# Designing a minibinder for a recombinase catalytic domain

The target is a resolvase/invertase-type recombinase catalytic domain-containing protein from Gammaproteobacteria.

Target sequence: MKYGYARETGDHDLALQLSELEADGCQSVITENQKGFRELNGLMTRLDKGDSLVVWRIDKLADSLTELNGRVEELQKVGVNLCSVLEKFDSSKDSGITKAIISQLAELEK

Starting binder: SAEQEAYDRPPLTEREKRQALDVLVEVILEVQDEPELTDDEIGDIIERYVAPFPRLVRRFRAIRRARRAQ

Structure prediction before any mutation:
């Protein structure tokens, strides 16, 4: 199943996110309107192997590189495909370059 | 000095963590169609994008220097 996730972050882009996720063919879109990741955490418990999680821009999944790296690893462990519309990222097709970028940048926070 | 940076540095601020996420987005957008990049080439690209942010660029250079010494 193809799930979209949209998060209000103060960037004034929630309407854009919803429009782009609908255009990408997301069957269900979960929206985060409060501080934190309550809705994302609930969604993560319901994702199964072979599902896709789609965001408009990859940073909507986290407030830090450490958080992002952890969520990317968890999705990979479960067998969920992570996709981002803006970056044209698809984890099922990734050569490893995006993972390498995240890994190198996350070291800034250590 | 750069050698002391790993021992005495404060954590990144919330603003700096936000800047690092913005850098990630920009770097992915730059490389999205590249068939193959080495870790060193990726590092060169990241260094260009963190350059406007003095603490990020100093940390990144220190990390790269430490990796090359291993």
């Amino acid at each position: 199943m193809k799930y979209g996730y949209a998060r209000e972050t103060g960037d004034h882009d929630l309407a854009l996110q919803l429009s782009e996720l609908e255009a990408d063919g997301c069957q269900s879109v979960i929206t985060e309107n409060q501080k934190g990741f309550r809705e994302l955490n609930g969604l993560m418990t319901r994702l199964d192997k072979g599902d896709s999680l789609v965001v408009w821009r990859i940073d909507k999944l986290a407030d830090s590189l450490t958080e992002l790296n952890g969520r990317v690893e968890e999705l990979q462990k479960v067998g969920v495909n992570l996709c981002s519309v803006l970056e044209k990222f698809d984890s099922s097709k990734d050569s490893g370059i995006t993972k390498a970028i995240i890994s190198q940048l996350a070291e800034l926070e250590k | 000095s750069a050698e002391q940076e790993a021992y005495d540095r404060p954590p990144l601020t919330e603003r700096e963590k936000r800047q690092a996420l913005d850098v990630l987005v920009e770097v992915i957008l730059e490389v999205q169609d590249e068939p193959e990049l080495t870790d060193d080439e990726i590092g060169d690209i990241i260094e260009r994008y963190v350059a406007p942010f003095p603490r990020l660029v100093r940390r990144f250079r220190a990390i790269r220097r430490a990796r090359r010494a291993q």

All structures and binding effects here are inferred by computation, not observed.

## Variant 1

The template, meaning the best design so far, is the starting binder. Its L12 rests against target L108 and E109, V23 against target L105 and I42 against target I101, while E34 grazes target I97. Would L12A+V23I+E34R+I42L be expected to raise or lower binding?

Result: Lower it, most likely. A12 loses target L108, I23 and R34 keep the old contacts, and L42 adds target I97. Binder I46 leaves target Q104. No single substitution can be blamed.

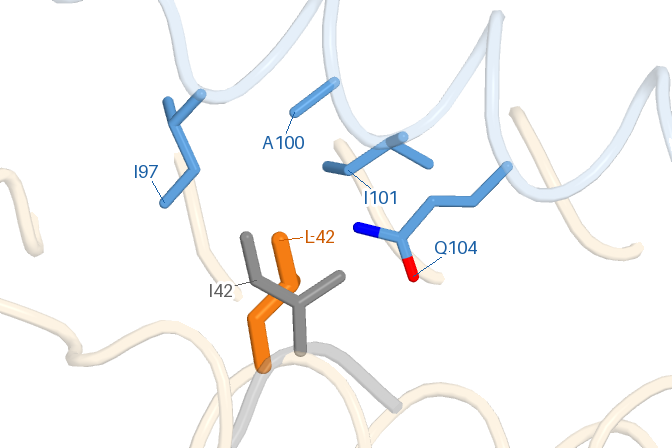
I42L beside target I97, A100, I101 and Q104, with the old side chain gray, the new one orange and target residues blue. The close-ups each come from a single predicted structure, whose polar contacts are dashed; the discussion ignores those that don't recur across predictions.

## Variant 2

Binder L12 meets target L108 and E109, helix 2 residue A20 meets target L65, and loop residues E34 and L37 skim target I97. Evaluate L12R+A20V+E34K+L37W: is the predicted binder better, worse or equivalent?

Result: Equivalent, in the model. R12 and K34 make no lasting contact, V20 keeps target L65, and W37 settles against target I97. Binder P10 and P11 reach target E109, perhaps offsetting the loss of L12. The template stays.

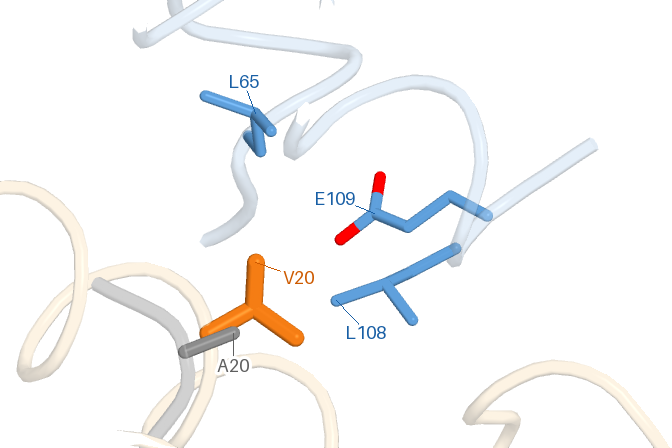
A20V with target L65, L108 and E109.

## Variant 3

R64, in binder helix 4, has no consistent partner on the target. Does R64D raise predicted binding?

Result: It does, and this variant becomes the template. D64 only brushes target Q104, and binder V23, L24 and I46 each shed a contact, so the contacts do not explain the gain. An aspartate may ease charge repulsion within this arginine-rich helix.

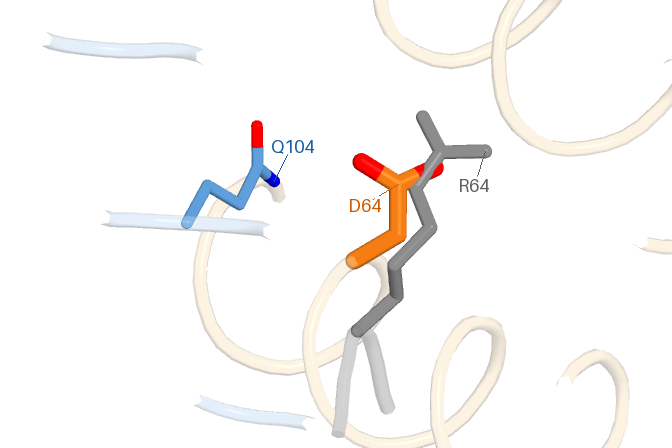
R64D near target Q104.

## Variant 4

E3, in binder helix 1, lies off the interface. Is E3A predicted to disrupt association with the target?

Result: No, modelled association is essentially unaffected. A3 makes no contact either, so this charge seems dispensable. The template keeps E3.

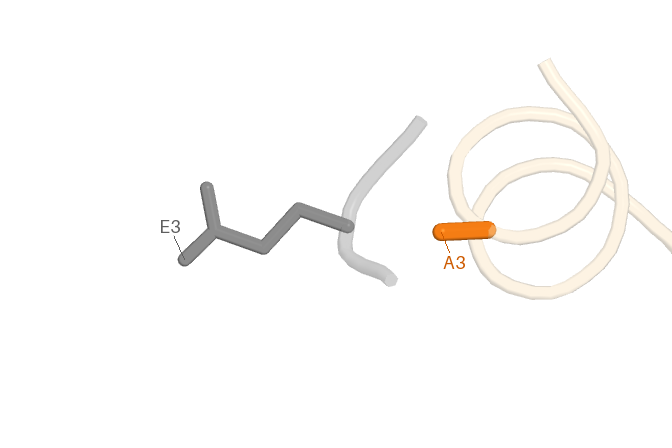
E3A, with the old binder laid onto the new pose and no target residue close enough to draw.

## Variant 5

V57, in binder helix 4, does not engage the target. Does V57G make the binder bind better in the model?

Result: No, predicted binding stays about the same, and so does the template. G57 also lacks a partner. Binder R9 loses its hydrogen bond to target K110, while binder V23, L24 and L37 gain nonpolar contacts. Glycine usually weakens a helix, but no net cost shows here.

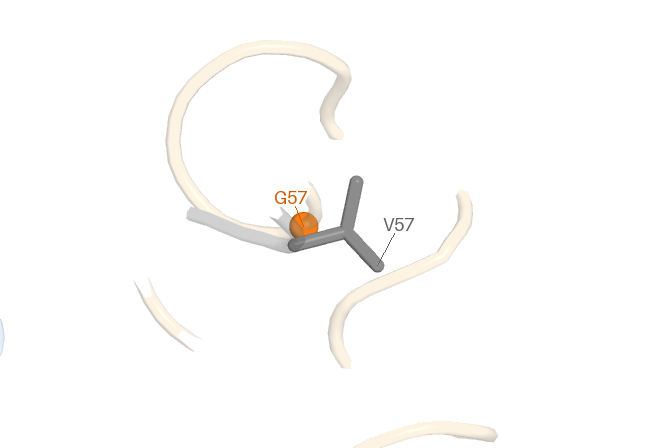
V57G, with no target residue near enough to show.

## Variant 6

Q32, in binder helix 2, lightly touches target L86, E87 and K88. Predict the direction in which Q32L shifts affinity.

Result: Downward; affinity likely drops sharply. The binder adopts a different pose, in which L32 has no stable contact. Glutamine's polar amide may suit the charged target E87 and K88 in a way that a hydrocarbon side chain cannot.

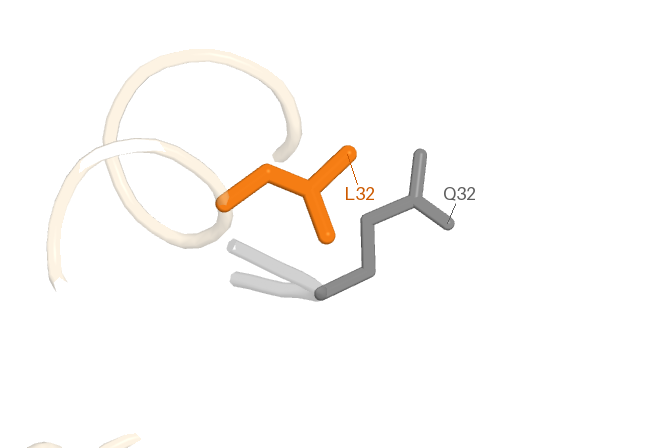
Q32L, with the old binder laid onto the new pose and no target residue within drawing range.

## Variant 7

Along binder helix 2, A20 meets target L65, V25 meets target R57 and D59, I28 meets target E87 and T98, and Q32 skims target L86, E87 and K88. Would A20P+V25M+I28A+Q32I be expected to raise or lower binding?

Result: Most likely lower it a great deal. No reliable complex emerges. Proline can break the helix, alanine removes bulk, and position 32 again loses its amide; any of these could contribute.

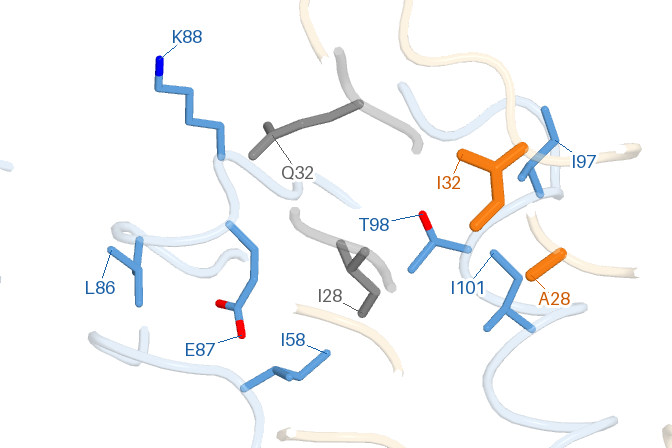
Q32I and I28A, laid onto the earlier design's pose, with target I58, L86, E87, K88, I97, T98 and I101.

## Variant 8

Binder I28 lies against target E87 and T98. Is I28M predicted to give a better, worse or equivalent binder?

Result: An equivalent one, by prediction. The longer, flexible M28 keeps both partners and reaches target I58 and F89. The site seems to have room for methionine without rewarding it, and the template retains I28.

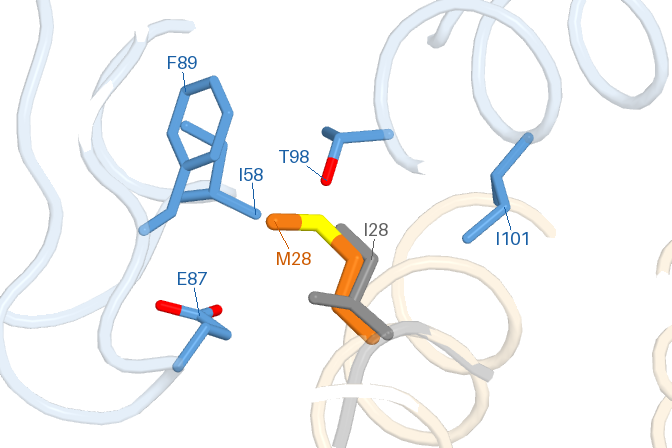
I28M among target I58, E87, F89, T98 and I101.

## Variant 9

Binder R9 hydrogen-bonds to the backbone of target K110, and binder R59 to that of target L108. Binder L21 covers target D59, D63, S64 and L65, and binder L29 meets target L86 and E87. Say whether R9E+L21I+L29M+R59H raises predicted binding.

Result: It doesn't; predicted binding falls steeply. I21 and M29 keep the old partners, but E9 disengages and H59 only grazes target L108. Losing both hydrogen bonds may matter, although variant 5 tolerates losing the one from R9.

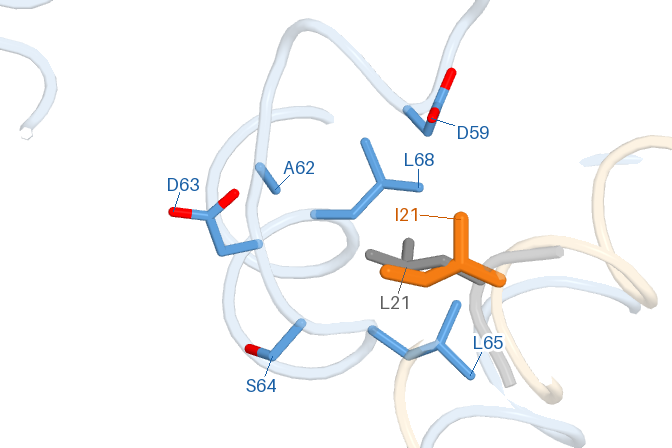
L21I with target D59, A62, D63, S64, L65 and L68.

## Variant 10

Binder L12 meets target L108 and E109, and binder K17 meets target S64. In helix 4, L56 grazes target L108 and R67 grazes target Q104. Is L12V+K17R+L56F+R67A expected to disrupt association?

Result: Yes, predicted association is weakened. R17 keeps target S64, and A67 has no partner. F56 presses against target L108, but V12 and binder I63 lose that residue, and the hydrogen bond from binder R59 moves to target E107. This rearrangement around target L108 is a possible cause.

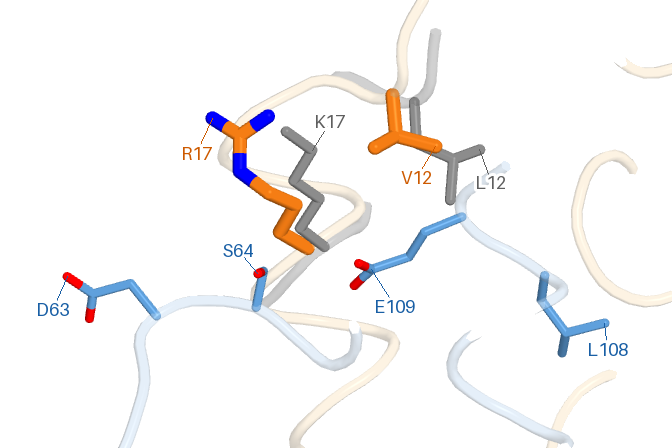
K17R and L12V with target D63, S64, L108 and E109.

## Variant 11

Binder L12 rests against target L108 and E109, L21 against target D59, D63, S64 and L65, L29 against target L86 and E87, and I42 against target I101. Does L12N+L21I+L29F+I42K improve modelled binding?

Result: No, it is predicted to bind far worse, with no trustworthy placement on the target. Lysine brings a charge to the nonpolar target I101, a plausible penalty, but its effect is not isolated.

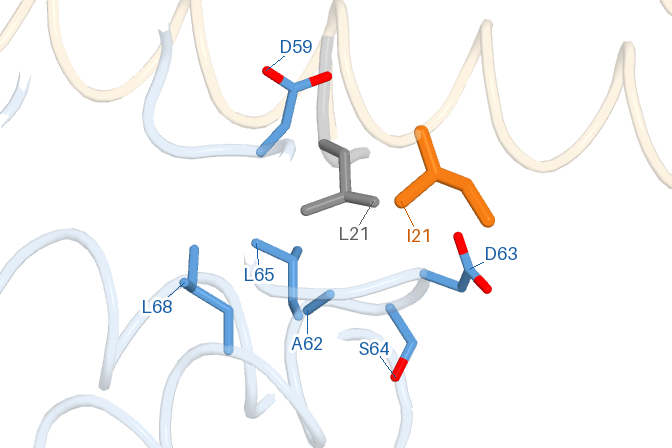
L21I, laid onto the earlier design's pose, with target D59, A62, D63, S64, L65 and L68.

## Variant 12

F60, in binder helix 4, leans against target L108. In which direction is F60V expected to shift affinity?

Result: Downward; affinity likely drops. V60 still contacts target L108, so keeping a partner is not enough. Valine probably buries less of that leucine than the aromatic ring does, and it is also a poorer helix former.

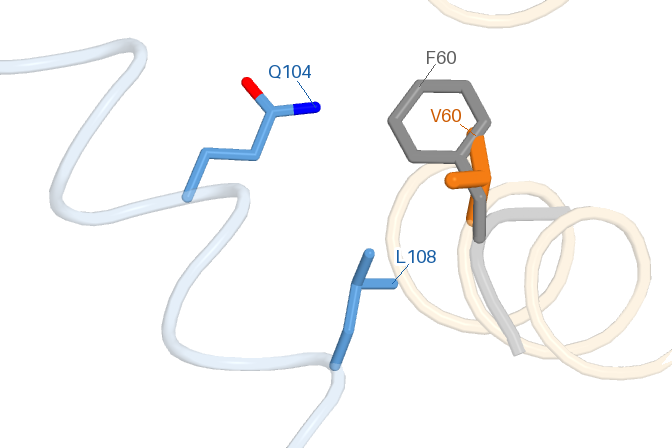
F60V beside target Q104 and L108.

## Variant 13

R18, in binder helix 2, forms a salt bridge with target D59 but sits near the like charge of target R57. Would R18Q be expected to raise or lower binding?

Result: Neither; it would likely leave binding about unchanged, and the template stands. Q18 only brushes target D59. An attraction and a repulsion disappear together and may cancel.

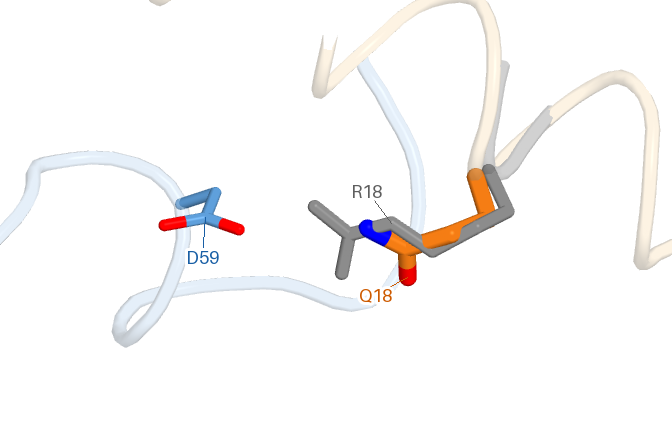
R18Q near target D59.

## Variant 14

Binder R9 hydrogen-bonds to target K110. In helix 2, A20 meets target L65, L21 covers target D59, D63, S64 and L65, and V31 meets target I101. Evaluate R9Y+A20F+L21P+V31I: better, worse or equivalent in the model?

Result: A much worse binder, by prediction, with no dependable pose. Proline may distort helix 2 where it grips the target, and phenylalanine may crowd target L65. Their effects cannot be separated from the other substitutions.

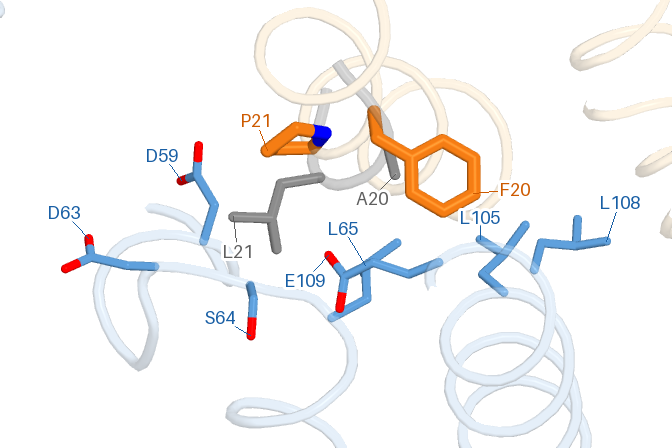
L21P and A20F with target D59, D63, S64, L65, L105, L108 and E109.

## Variant 15

Binder R18 pairs with target D59, and binder V27 rests against target I101. Binder I46 skims target I101, Q104 and L105, and binder L56 skims target L108. Does R18L+V27Y+I46R+L56M raise predicted binding?

Result: It doesn't; it lowers predicted binding greatly, leaving the pose uncertain. Variant 13 suggests the salt bridge is expendable, so likelier causes are the bulky Y27 and charged R46 against a largely nonpolar target helix.

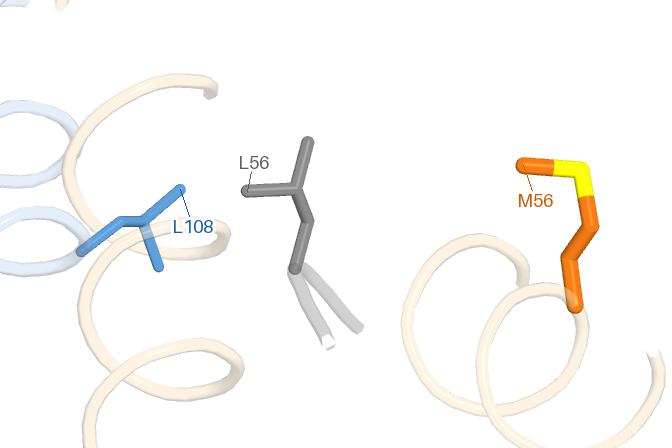
L56M, laid onto the earlier design's pose, near target L108.

## Variant 16

Binder L29 meets target L86 and E87, and binder I46 skims target I101, Q104 and L105. Binder R59 and F60 both contact target L108, with R59 hydrogen-bonding to its backbone. Is L29F+I46V+R59H+F60L predicted to disrupt association?

Result: Yes, modelled association is severely disrupted. F29 only grazes the old partners, V46 only grazes target L105, and binder R9 loses its hydrogen bond. H59 and L60 keep target L108, hydrogen bond included. Looser packing may be responsible, and losing the ring at 60 echoes variant 12.

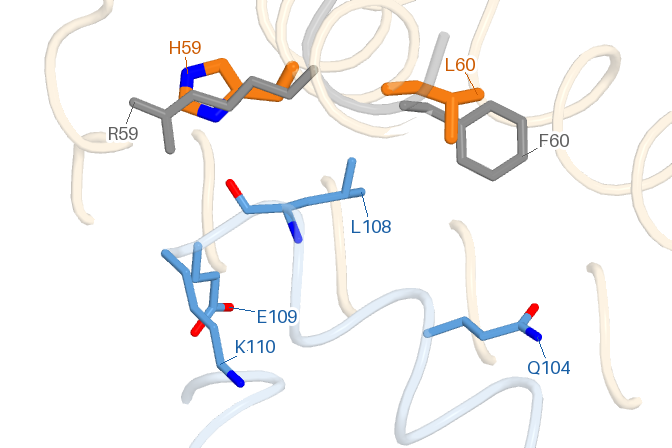
R59H and F60L with target Q104, L108, E109 and K110.

## Variant 17

Binder L21 covers target D59, D63, S64 and L65, and binder V27 meets target I101. Binder R59 hydrogen-bonds to target L108, and binder D64 brushes target Q104. Does L21V+V27A+R59Y+D64E make the binder bind better in the model?

Result: No, it is predicted to bind much worse. A27 and E64 keep the old contacts, but V21 loses target D63 and S64, Y59 loses the hydrogen bond, and the salt bridge from binder R18 breaks. Valine may be too short to span this target loop, though other substitutions could share the blame.

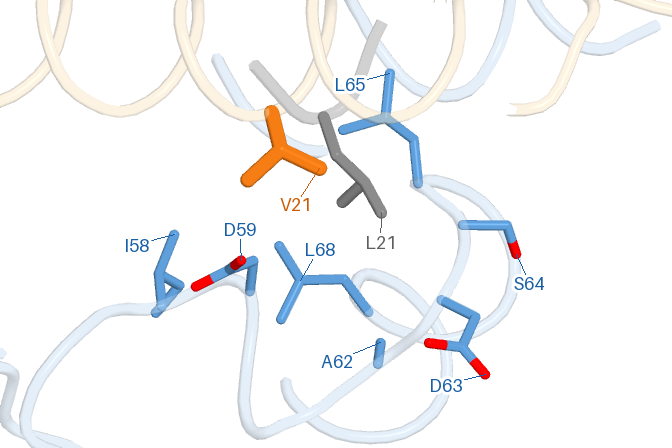
L21V with target I58, D59, A62, D63, S64, L65 and L68.

## Variant 18

Binder K17 meets target S64, and binder L29 meets target L86 and E87. Loop residue E36 and helix 3 residue V50 have no regular target partner. Predict the direction in which K17V+L29I+E36S+V50L shifts affinity.

Result: Upward; affinity likely rises, and this variant becomes the template. V17 keeps target S64, I29 keeps only target E87, and S36 brushes target I97. The longer L50 reaches target L105 and L108, while binder V23 and L24 regain target L105 and I101, respectively. Fuller nonpolar packing is a plausible reason, but no substitution earns the credit alone.

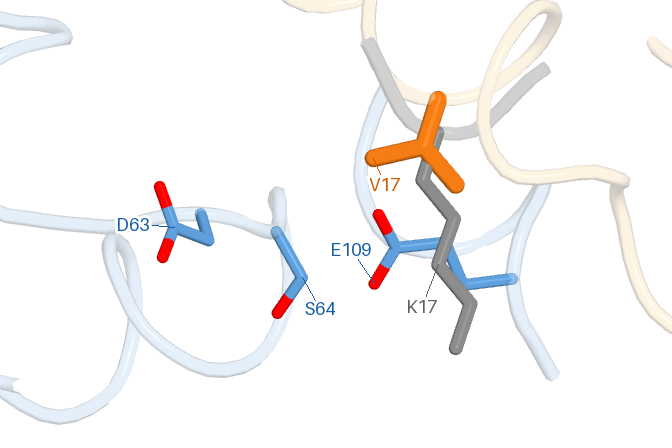
K17V with target D63, S64 and E109.

## Variant 19

Binder L24 nestles among target L65, I101, I102 and L105, and binder I28 meets target I58, E87 and T98. Binder V17 meets target S64, and binder E34 grazes target I97. Would V17I+L24S+I28L+E34D be expected to raise or lower binding?

Result: Lower it substantially, most likely. The model finds no convincing bound arrangement. The small, polar S24 is the leading suspect, since it would leave a nonpolar pocket unfilled and the other substitutions are conservative.

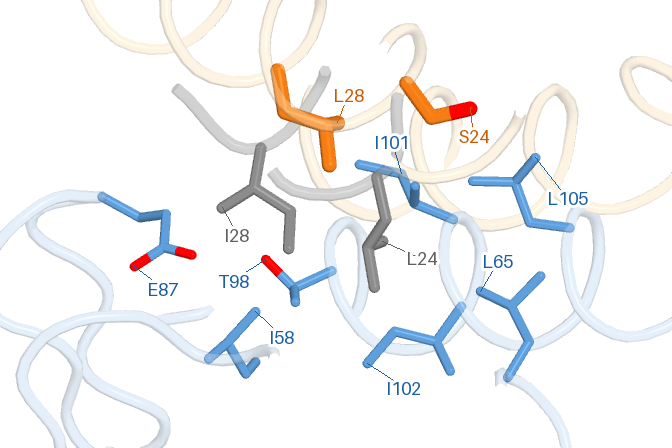
L24S and I28L, laid onto the earlier design's pose, with target I58, L65, E87, T98, I101, I102 and L105.

## The final design

The best design overall is variant 18, which carries K17V+L29I+E36S+V50L+R64D relative to the start. It is predicted to bind better than the starting binder, and its interface is modelled with confidence.

Final binder: SAEQEAYDRPPLTEREVRQALDVLVEVIIEVQDEPSLTDDEIGDIIERYLAPFPRLVRRFRAIDRARRAQ

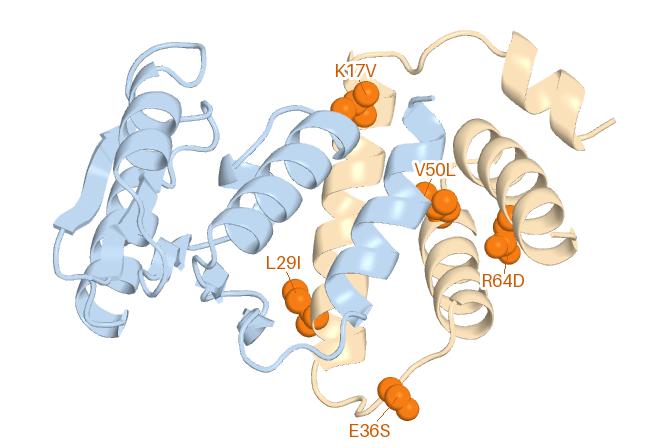
The whole final complex, with the target pale blue, the binder pale orange and side chains that differ from the start as orange spheres.

## What this target wants

The predictions favor nonpolar coverage of target L65 and of the target helix bearing I97, I101, I102, L105 and L108. Binder helix 2 supplies L21, V23, L24, V27 and I28, with methionine also acceptable at 28. Helix 3 adds I42, I46 and L50. Leucine looks preferable at 21, although its replacements are all tested alongside other substitutions.

At the edges, the predictions favor glutamine at binder position 32, beside target K88, and a large aromatic side chain at 60, against target L108. They also favor aspartate over arginine at 64. Single substitutions support all of these choices. Arginine at 59 seems worth keeping on less direct evidence, whereas binder E3, R18 and V57 each tolerate the replacement tried alone.

The models argue against a nonpolar residue at binder position 32 or a smaller one at 60. More tentatively, they argue against proline in helix 2, charges at 42 or 46, and a small polar residue at 24.